# Nanobody substitutions against a nuclear transport factor 2 family protein

The target is a nuclear transport factor 2 family protein from an unclassified Novosphingobium.

Target sequence: MATPTELVTHFVDLWEKDDGFTEAVNSYFTDNTVWENHGLLTTTGKEQALGFYHEFSKATGMTGMKIDMLAIAETGNKVLTHRIDRIIDANGTEVMTVPVMGIFEIDNGKIAAWRDYFDTLKNSPPSQ

Starting nanobody binder, numbered sequentially along the chain: EVQLVESGGGLVQAGGSLRLSCVASGIITDENILAWYRQPPGNERDWVATIWGIWLFYADSVKGRFTVSRDNAKNTLYLQMNSLEPEDTATYYCWDFLRDIWGQGTLVTVSS

This is the structural model for those sequences.
């Protein structure tokens, strides 16, 4: 019996595989799953989530991810994560590195909600 | 409704430099994902560069030659283009990802 922590760990581990985010969403989202990128946008369901992921990938050159799970904790059906999410391009270069605090709500072996919080302000773009 | 207006295009010799600007009619912040695309004559639009907060992303064909930046106080996105090649000839567009709005484009012609 997978715990909520085991479910979230596997979900995030899939992101590092080829096509792994698509597999992760298909395996663990429902058509009602809320995915919030706080301050940016919120999607509902698999189709909106994959649509956002594909458009973001096209606009950044992203082909993969590498995730450092710094901490993970569970309370009831909720899982809290402290991560470093690293976006990788086709050449293997890290093109984005973001510290993330995320919360997952688990229901019947699926993700009901996933909310990521991250900050863009402390690292304002360099003046050119 | 936010509008985007590109400027700074023109004719330049190979090896030259050019700086494009894209002015937004509304406020832009570090939360906005803003990009440059280009459309070579007779071809599809190709992604060039994206800026989101501190994060900068470049197509392989322009990496090391082009620099994307922004000035939030002026609501302006920039593309500094160095070491220009004839293959860089295109109409350049700015794009706001979340709002899904495009500017009208500015033509860059790079001659031999």
């Amino acid at each position: 019996m997978a715990t909520p922590t085991e479910l979230v760990t596997h979900f995030v581990d899939l992101w590092e595989k080829d096509d792994g985010f698509t597999e992760a969403v298909n395996s663990y989202f429902t058509d009602n799953t809320v995915w919030e990128n706080h301050g940016l946008l919120t999607t509902t369901g698999k189709e909106q989530a994959l649509g956002f992921y594909h458009e973001f990938s096209k606009a950044t050159g992203m082909t993969g991810m590498k995730i450092d799970m710094l901490a993970i904790a569970e309370t009831g059906n909720k899982v809290l994560t402290h991560r470093i999410d690293r976006i990788i391009d086709a050449n293997g270069t890290e093109v984005m590195t973001v510290p993330v605090m995320g919360i997952f709500e688990i229901d019947n072996g699926k993700i009901a909600a996933w909310r990521d919080y991250f900050d863009t302000l402390k690292n304002s773009p360099p003046s050119q | 409704e936010v509008q985007l207006v590109e400027s700074g295009g023109g004719l330049v010799q190979a090896g030259g430099s050019l700086r494009l600007s894209c002015v937004a009619s509304g406020i832009i912040t570090d939360e906005n994902i803003l990009a440059w695309y280009r459309q070579p004559p007779g071809n599809e639009r190709d992604w060039v560069a994206t800026i989101w907060g501190i994060w900068l992303f470049y197509a392989d064909s322009v990496k090391g030659r082009f620099t994307v930046s922004r000035d939030n106080a002026k609501n302006t996105l920039y593309l500094q283009m160095n070491s220009l090649e004839p293959e860089d000839t295109a109409t350049y567009y700015c794009w706001d990802f979340l709002r899904d709005i495009w500017g009208q484009g500015t033509l860059v012609t790079v001659s031999s």

All structures and binding outcomes here are computed, and none comes from experiment.

## Trial 1: G53K/F97L

Q: How does G53K/F97L compare with the starting template?

A: It is far inferior by the score, with no reliable pose. In the template, CDR2's G53 grazes target T120, and CDR3's F97 rests on target helix residues F52, E55 and F56. Lysine may crowd the interface, but neither substitution is tested alone.

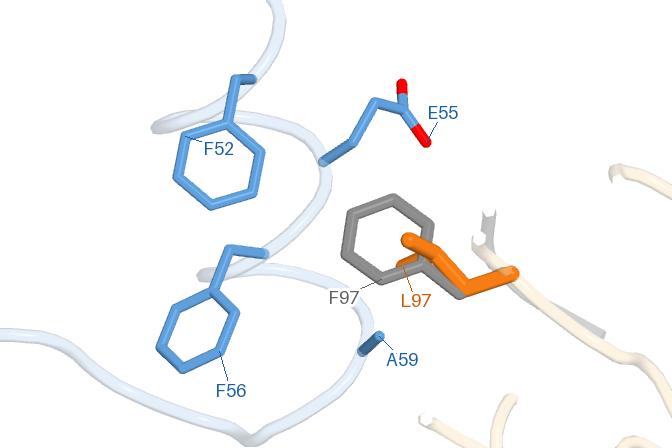
F97L overlaid on the template's pose near target F52, E55 and F56, with the old side chain gray, the new orange and the target blue. Throughout, dashed lines are the polar contacts of just the one model drawn; the text counts only contacts that most of the models share.

## Trial 2: F57Y/F97L

Q: What happens when F57Y accompanies F97L?

A: Predicted binding is greatly reduced, and no convincing complex forms. CDR2's F57 ordinarily lies against target T60, V95 and M96. Tyrosine's hydroxyl may suit this largely nonpolar patch poorly, though losing the binder's F97 ring could also matter.

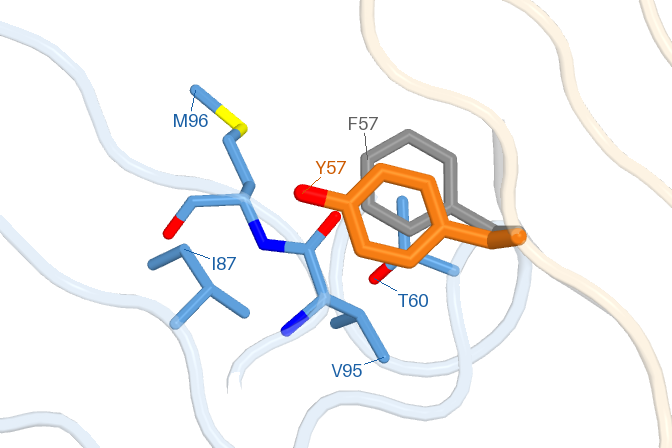
F57Y overlaid on the template's pose beside target T60, V95 and M96.

## Trial 3: L98V/D100K

Q: What does L98V/D100K do in CDR3?

A: It is predicted to stabilize the complex and becomes the template. Valine keeps leucine's contacts with target L40 and L41. Binder D100 has no lasting contact, whereas K100 forms a salt bridge with target E55. The pose shifts, bringing binder I54 against target K122 and binder F97 against target A59. Charge pairing may help, but the substitutions share the credit.

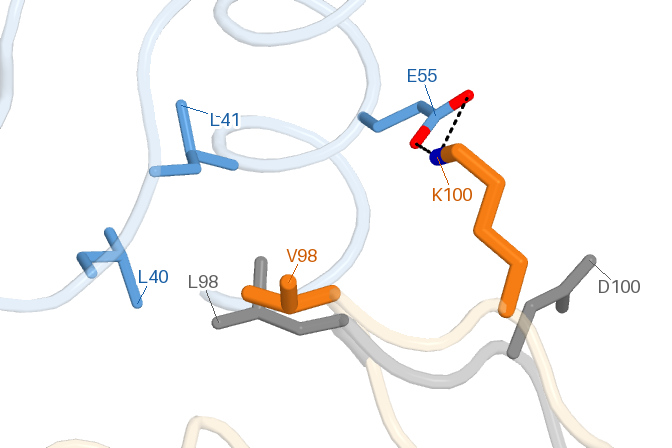
L98V/D100K with target L40, L41 and E55.

## Trial 4: D30G/F97L

Q: How does D30G/F97L fare?

A: It is a better predicted binder, and both substitutions carry forward. Glycine gives up CDR1 D30's backbone hydrogen bond to target T120 and its contact with target L121. Binder L97 keeps target F52 and E55 but loses F56 and A59. These losses do not explain the gain. F97L evidently can be accommodated, at least in this setting.

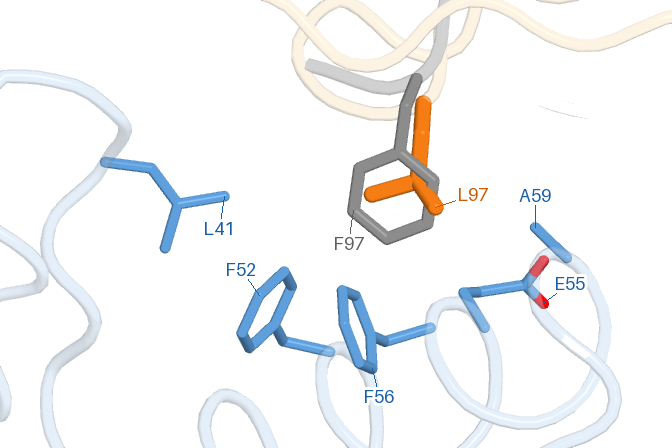
F97L beside target F52, E55, F56 and A59.

## Trial 5: F57L/L97F

Q: What follows from F57L/L97F?

A: The pair is computed to be highly unfavorable, leaving the pose uncertain. It removes the ring lying on target T60, V95 and M96 and enlarges the side chain facing target F52 and E55. Either could disturb the fit.

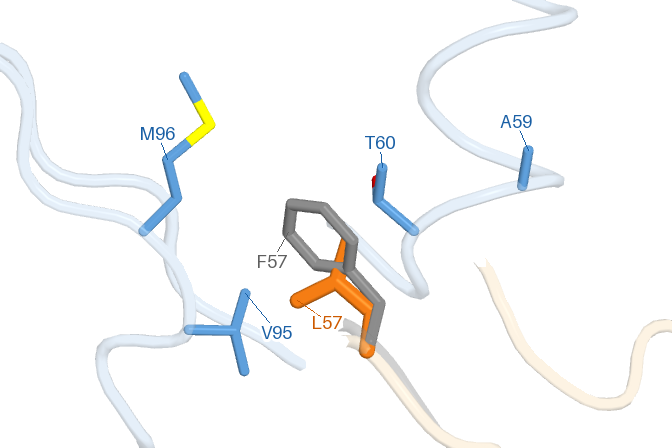
F57L overlaid on the template's pose near target T60, V95 and M96.

## Trial 6: E31D/N32G

Q: What is the effect of E31D/N32G in CDR1?

A: Predicted binding is essentially unchanged, so the template stays. D31 preserves E31's hydrogen bond to target T120 and also nestles against it. Binder N32 has no persistent contact, and G32 only brushes target L40, so the interface changes little.

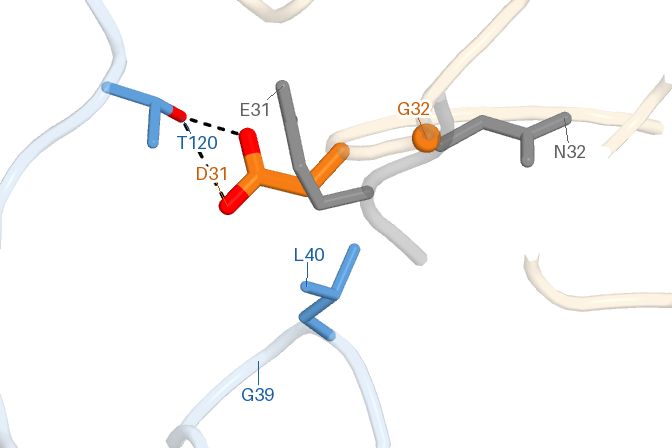
E31D/N32G near target G39, L40 and T120.

## Trial 7: N32D/T50W

Q: How does N32D/T50W compare?

A: It is a much poorer predicted binder, without a dependable pose. Binder N32 has no stable contact to lose, but CDR2's T50 hydrogen-bonds to the backbone of target A59. Replacing that small hydroxyl-bearing side chain with bulky tryptophan is a plausible, unisolated cause.

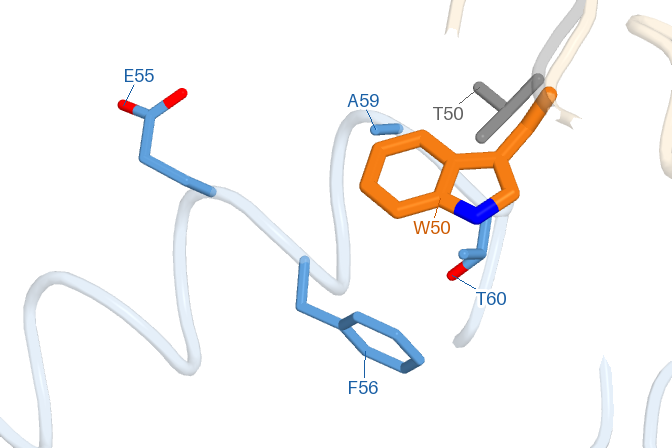
T50W overlaid on the template's pose near target F56, A59 and T60.

## Trial 8: N32G/L97F

Q: What does N32G/L97F do?

A: It is predicted to destabilize the complex greatly. Binder G32 again grazes target L40, F97 adds target F56 and A59 to leucine's contacts, and binder I54 gains target T120. The added contacts do not account for the result. N32G is tolerated in trial 6, so suspicion falls on phenylalanine, without proof.

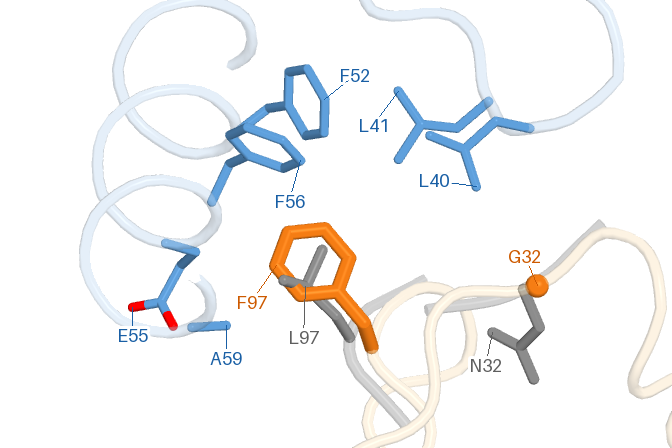
N32G/L97F with target L40, F52, E55, F56 and A59.

## Trial 9: E31N/G53A

Q: What comes of E31N/G53A?

A: Predicted binding is sharply reduced. Binder N31 keeps the hydrogen bond to target T120 and meets target G39, bonding to its backbone. Binder A53 presses on T120, which glycine only skims. The pose moves, and binder I54 loses target K122. Even a methyl group may be too much here, though E31N could contribute.

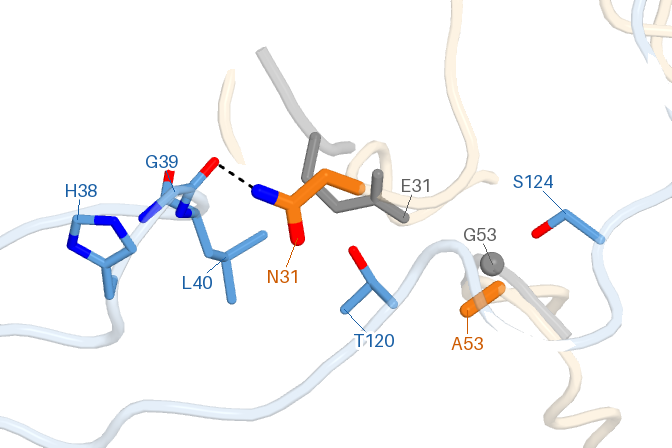
E31N/G53A near target G39 and T120.

## Trial 10: F57L/L97Q

Q: How does F57L/L97Q fare?

A: It is far inferior by the score and cannot be placed with confidence. The ring against target T60, V95 and M96 is removed again, while polar glutamine replaces the leucine on target F52 and E55. Both may weaken nonpolar packing.

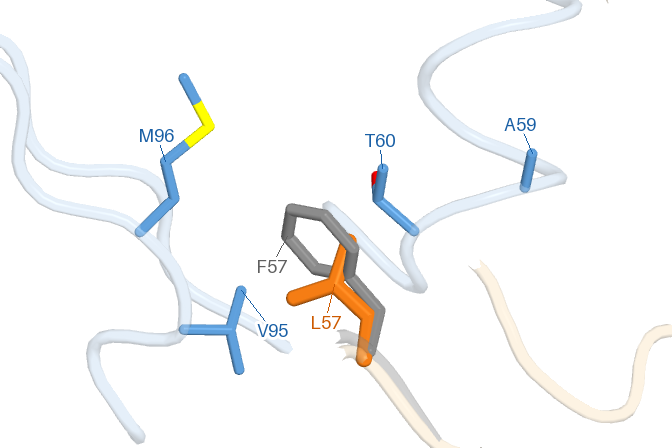
F57L overlaid on the template's pose beside target A59, T60, V95 and M96.

## Trial 11: G53L

Q: What does G53L do alone?

A: It is computed to be unfavorable. Leucine reaches target T120 and N123, but binder W52 and W55 lose T120, and binder I54 loses target K122. Glycine probably lets its neighbors approach this target loop, which also fits the lysine and alanine results.

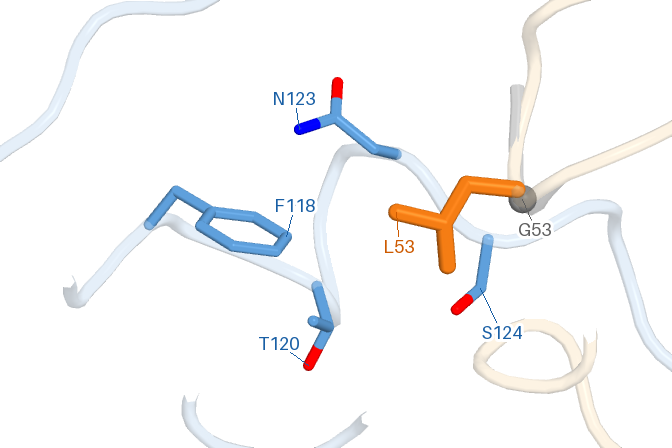
G53L beside target F118, T120 and N123.

## Trial 12: I33M/T50M

Q: What happens with I33M/T50M?

A: The variant is a far poorer predicted binder, with no trustworthy pose. In the template, CDR1's I33 sits against target L40 and F56, and binder T50 bonds to target A59's backbone. Methionine lacks both isoleucine's compact branching and threonine's hydroxyl, and either loss may matter.

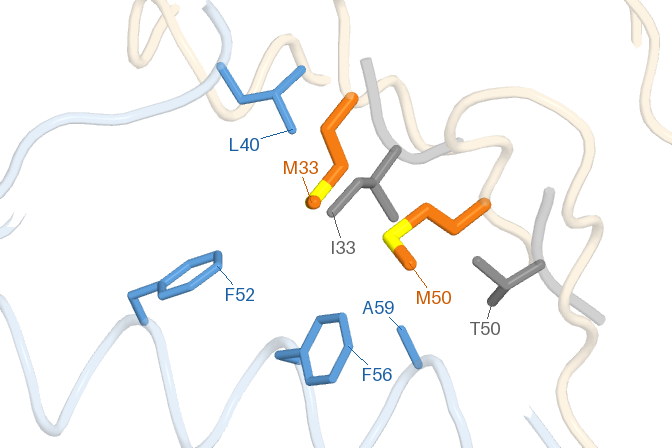
I33M/T50M with target L40, F56 and A59.

## Trial 13: V98M

Q: How does V98M compare?

A: Predicted binding is greatly reduced. Binder V98 touches target L40 here, while methionine touches both L40 and L41, so lost contact is not the explanation. A short, rigid side chain may suit these strand leucines better than a long, flexible one.

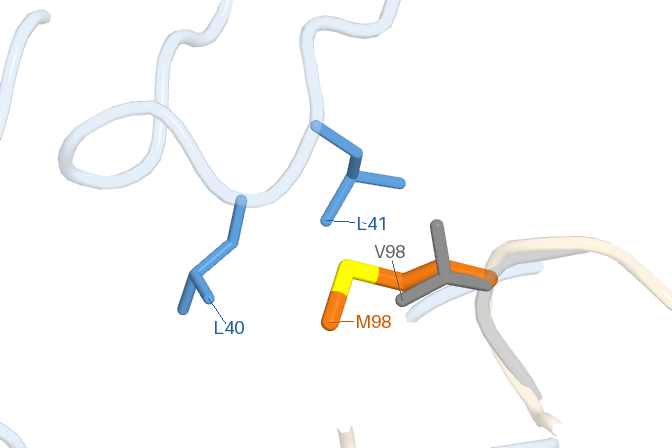
V98M against target L40 and L41.

## Trial 14: E31R

Q: What is the effect of E31R?

A: It is superior by the score and becomes the template. Binder E31's hydrogen bond to target T120 gives way to arginine lying against target G39. The charge reversal could matter, but no new salt bridge appears, and the contacts leave the reason unclear.

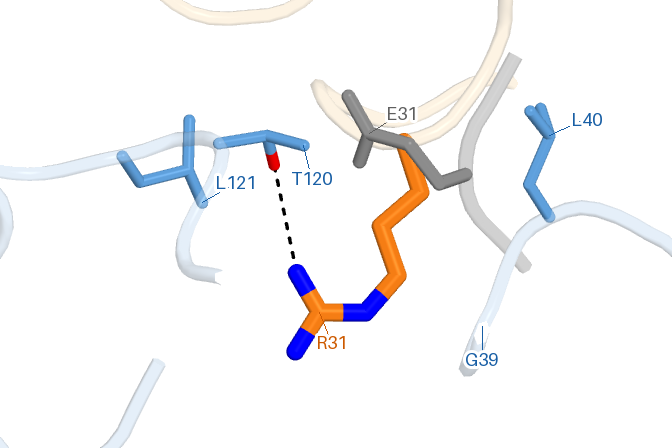
E31R near target G39 and T120.

## Trial 15: G30P

Q: What does G30P do?

A: Predicted binding is about the same, and glycine stays. In this template, binder G30 makes a backbone hydrogen bond to target T120. Proline exchanges it for contact with target L121, apparently an even trade.

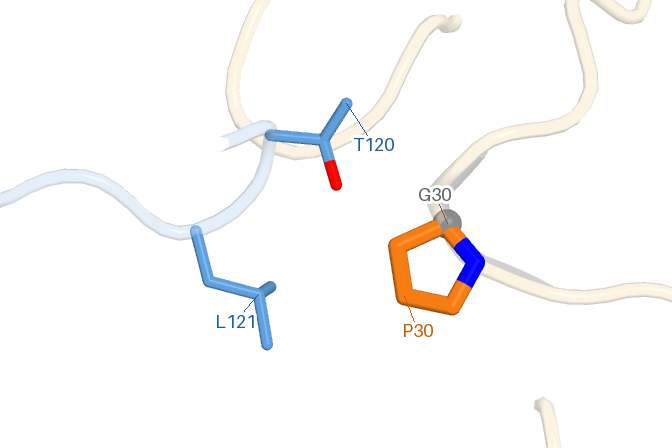
G30P beside target T120 and L121.

## Trial 16: I33V/F57I

Q: How does I33V/F57I fare?

A: It is predicted to destabilize the complex. Binder V33 keeps target L40 but no longer reaches F56. Binder I57 still touches target T60, V95 and M96, perhaps less fully than a ring. Either smaller side chain could loosen the packing.

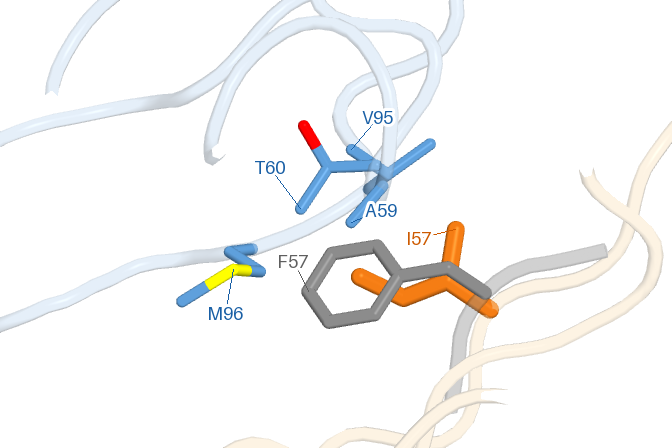
F57I against target T60, V95 and M96.

## The resulting design

The best design comes from trial 14. It carries D30G/E31R/F97L/L98V/D100K and is a far better predicted binder than the start, with a confidently modelled interface.

Final sequence: EVQLVESGGGLVQAGGSLRLSCVASGIITGRNILAWYRQPPGNERDWVATIWGIWLFYADSVKGRFTVSRDNAKNTLYLQMNSLEPEDTATYYCWDLVRKIWGQGTLVTVSS

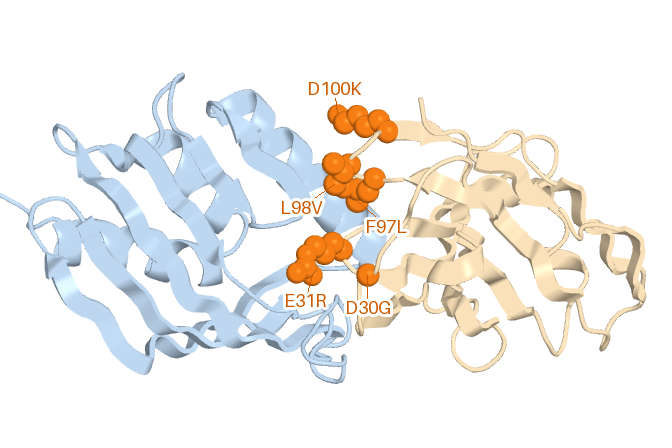
The final complex, target pale blue and binder pale orange, with side chains that differ from the start as orange spheres.

## What this target wants

The predictions favor an aromatic CDR2 against a largely nonpolar surface. Binder W52 covers target L40, F56, M96, F118 and T120, W55 covers target M96, V98 and T120, and F57 covers target T60, V95 and M96. The tryptophans are never varied, and every replacement of F57 fares worse, though always in a pair.

Around this core, the predictions favor branched hydrophobic side chains: binder I33 on target L40 and F56, L97 on target F52 and E55, and V98 on target L40 and L41. Glycine at binder 53 appears to leave room for I54 against target T120 and L121. Binder W47 and T50 hydrogen-bond to target A59's backbone, and binder K63 pairs with target D89.

Arginine is favored over glutamate at binder 31. Binder K100 arrives in a favorable pair, although its salt bridge is absent from the final model.

The predictions argue against any side chain at binder 53, methionine at 98 and, less conclusively, bulk at 50 or a return to phenylalanine at 97. Extra contacts alone do not ensure better predicted binding.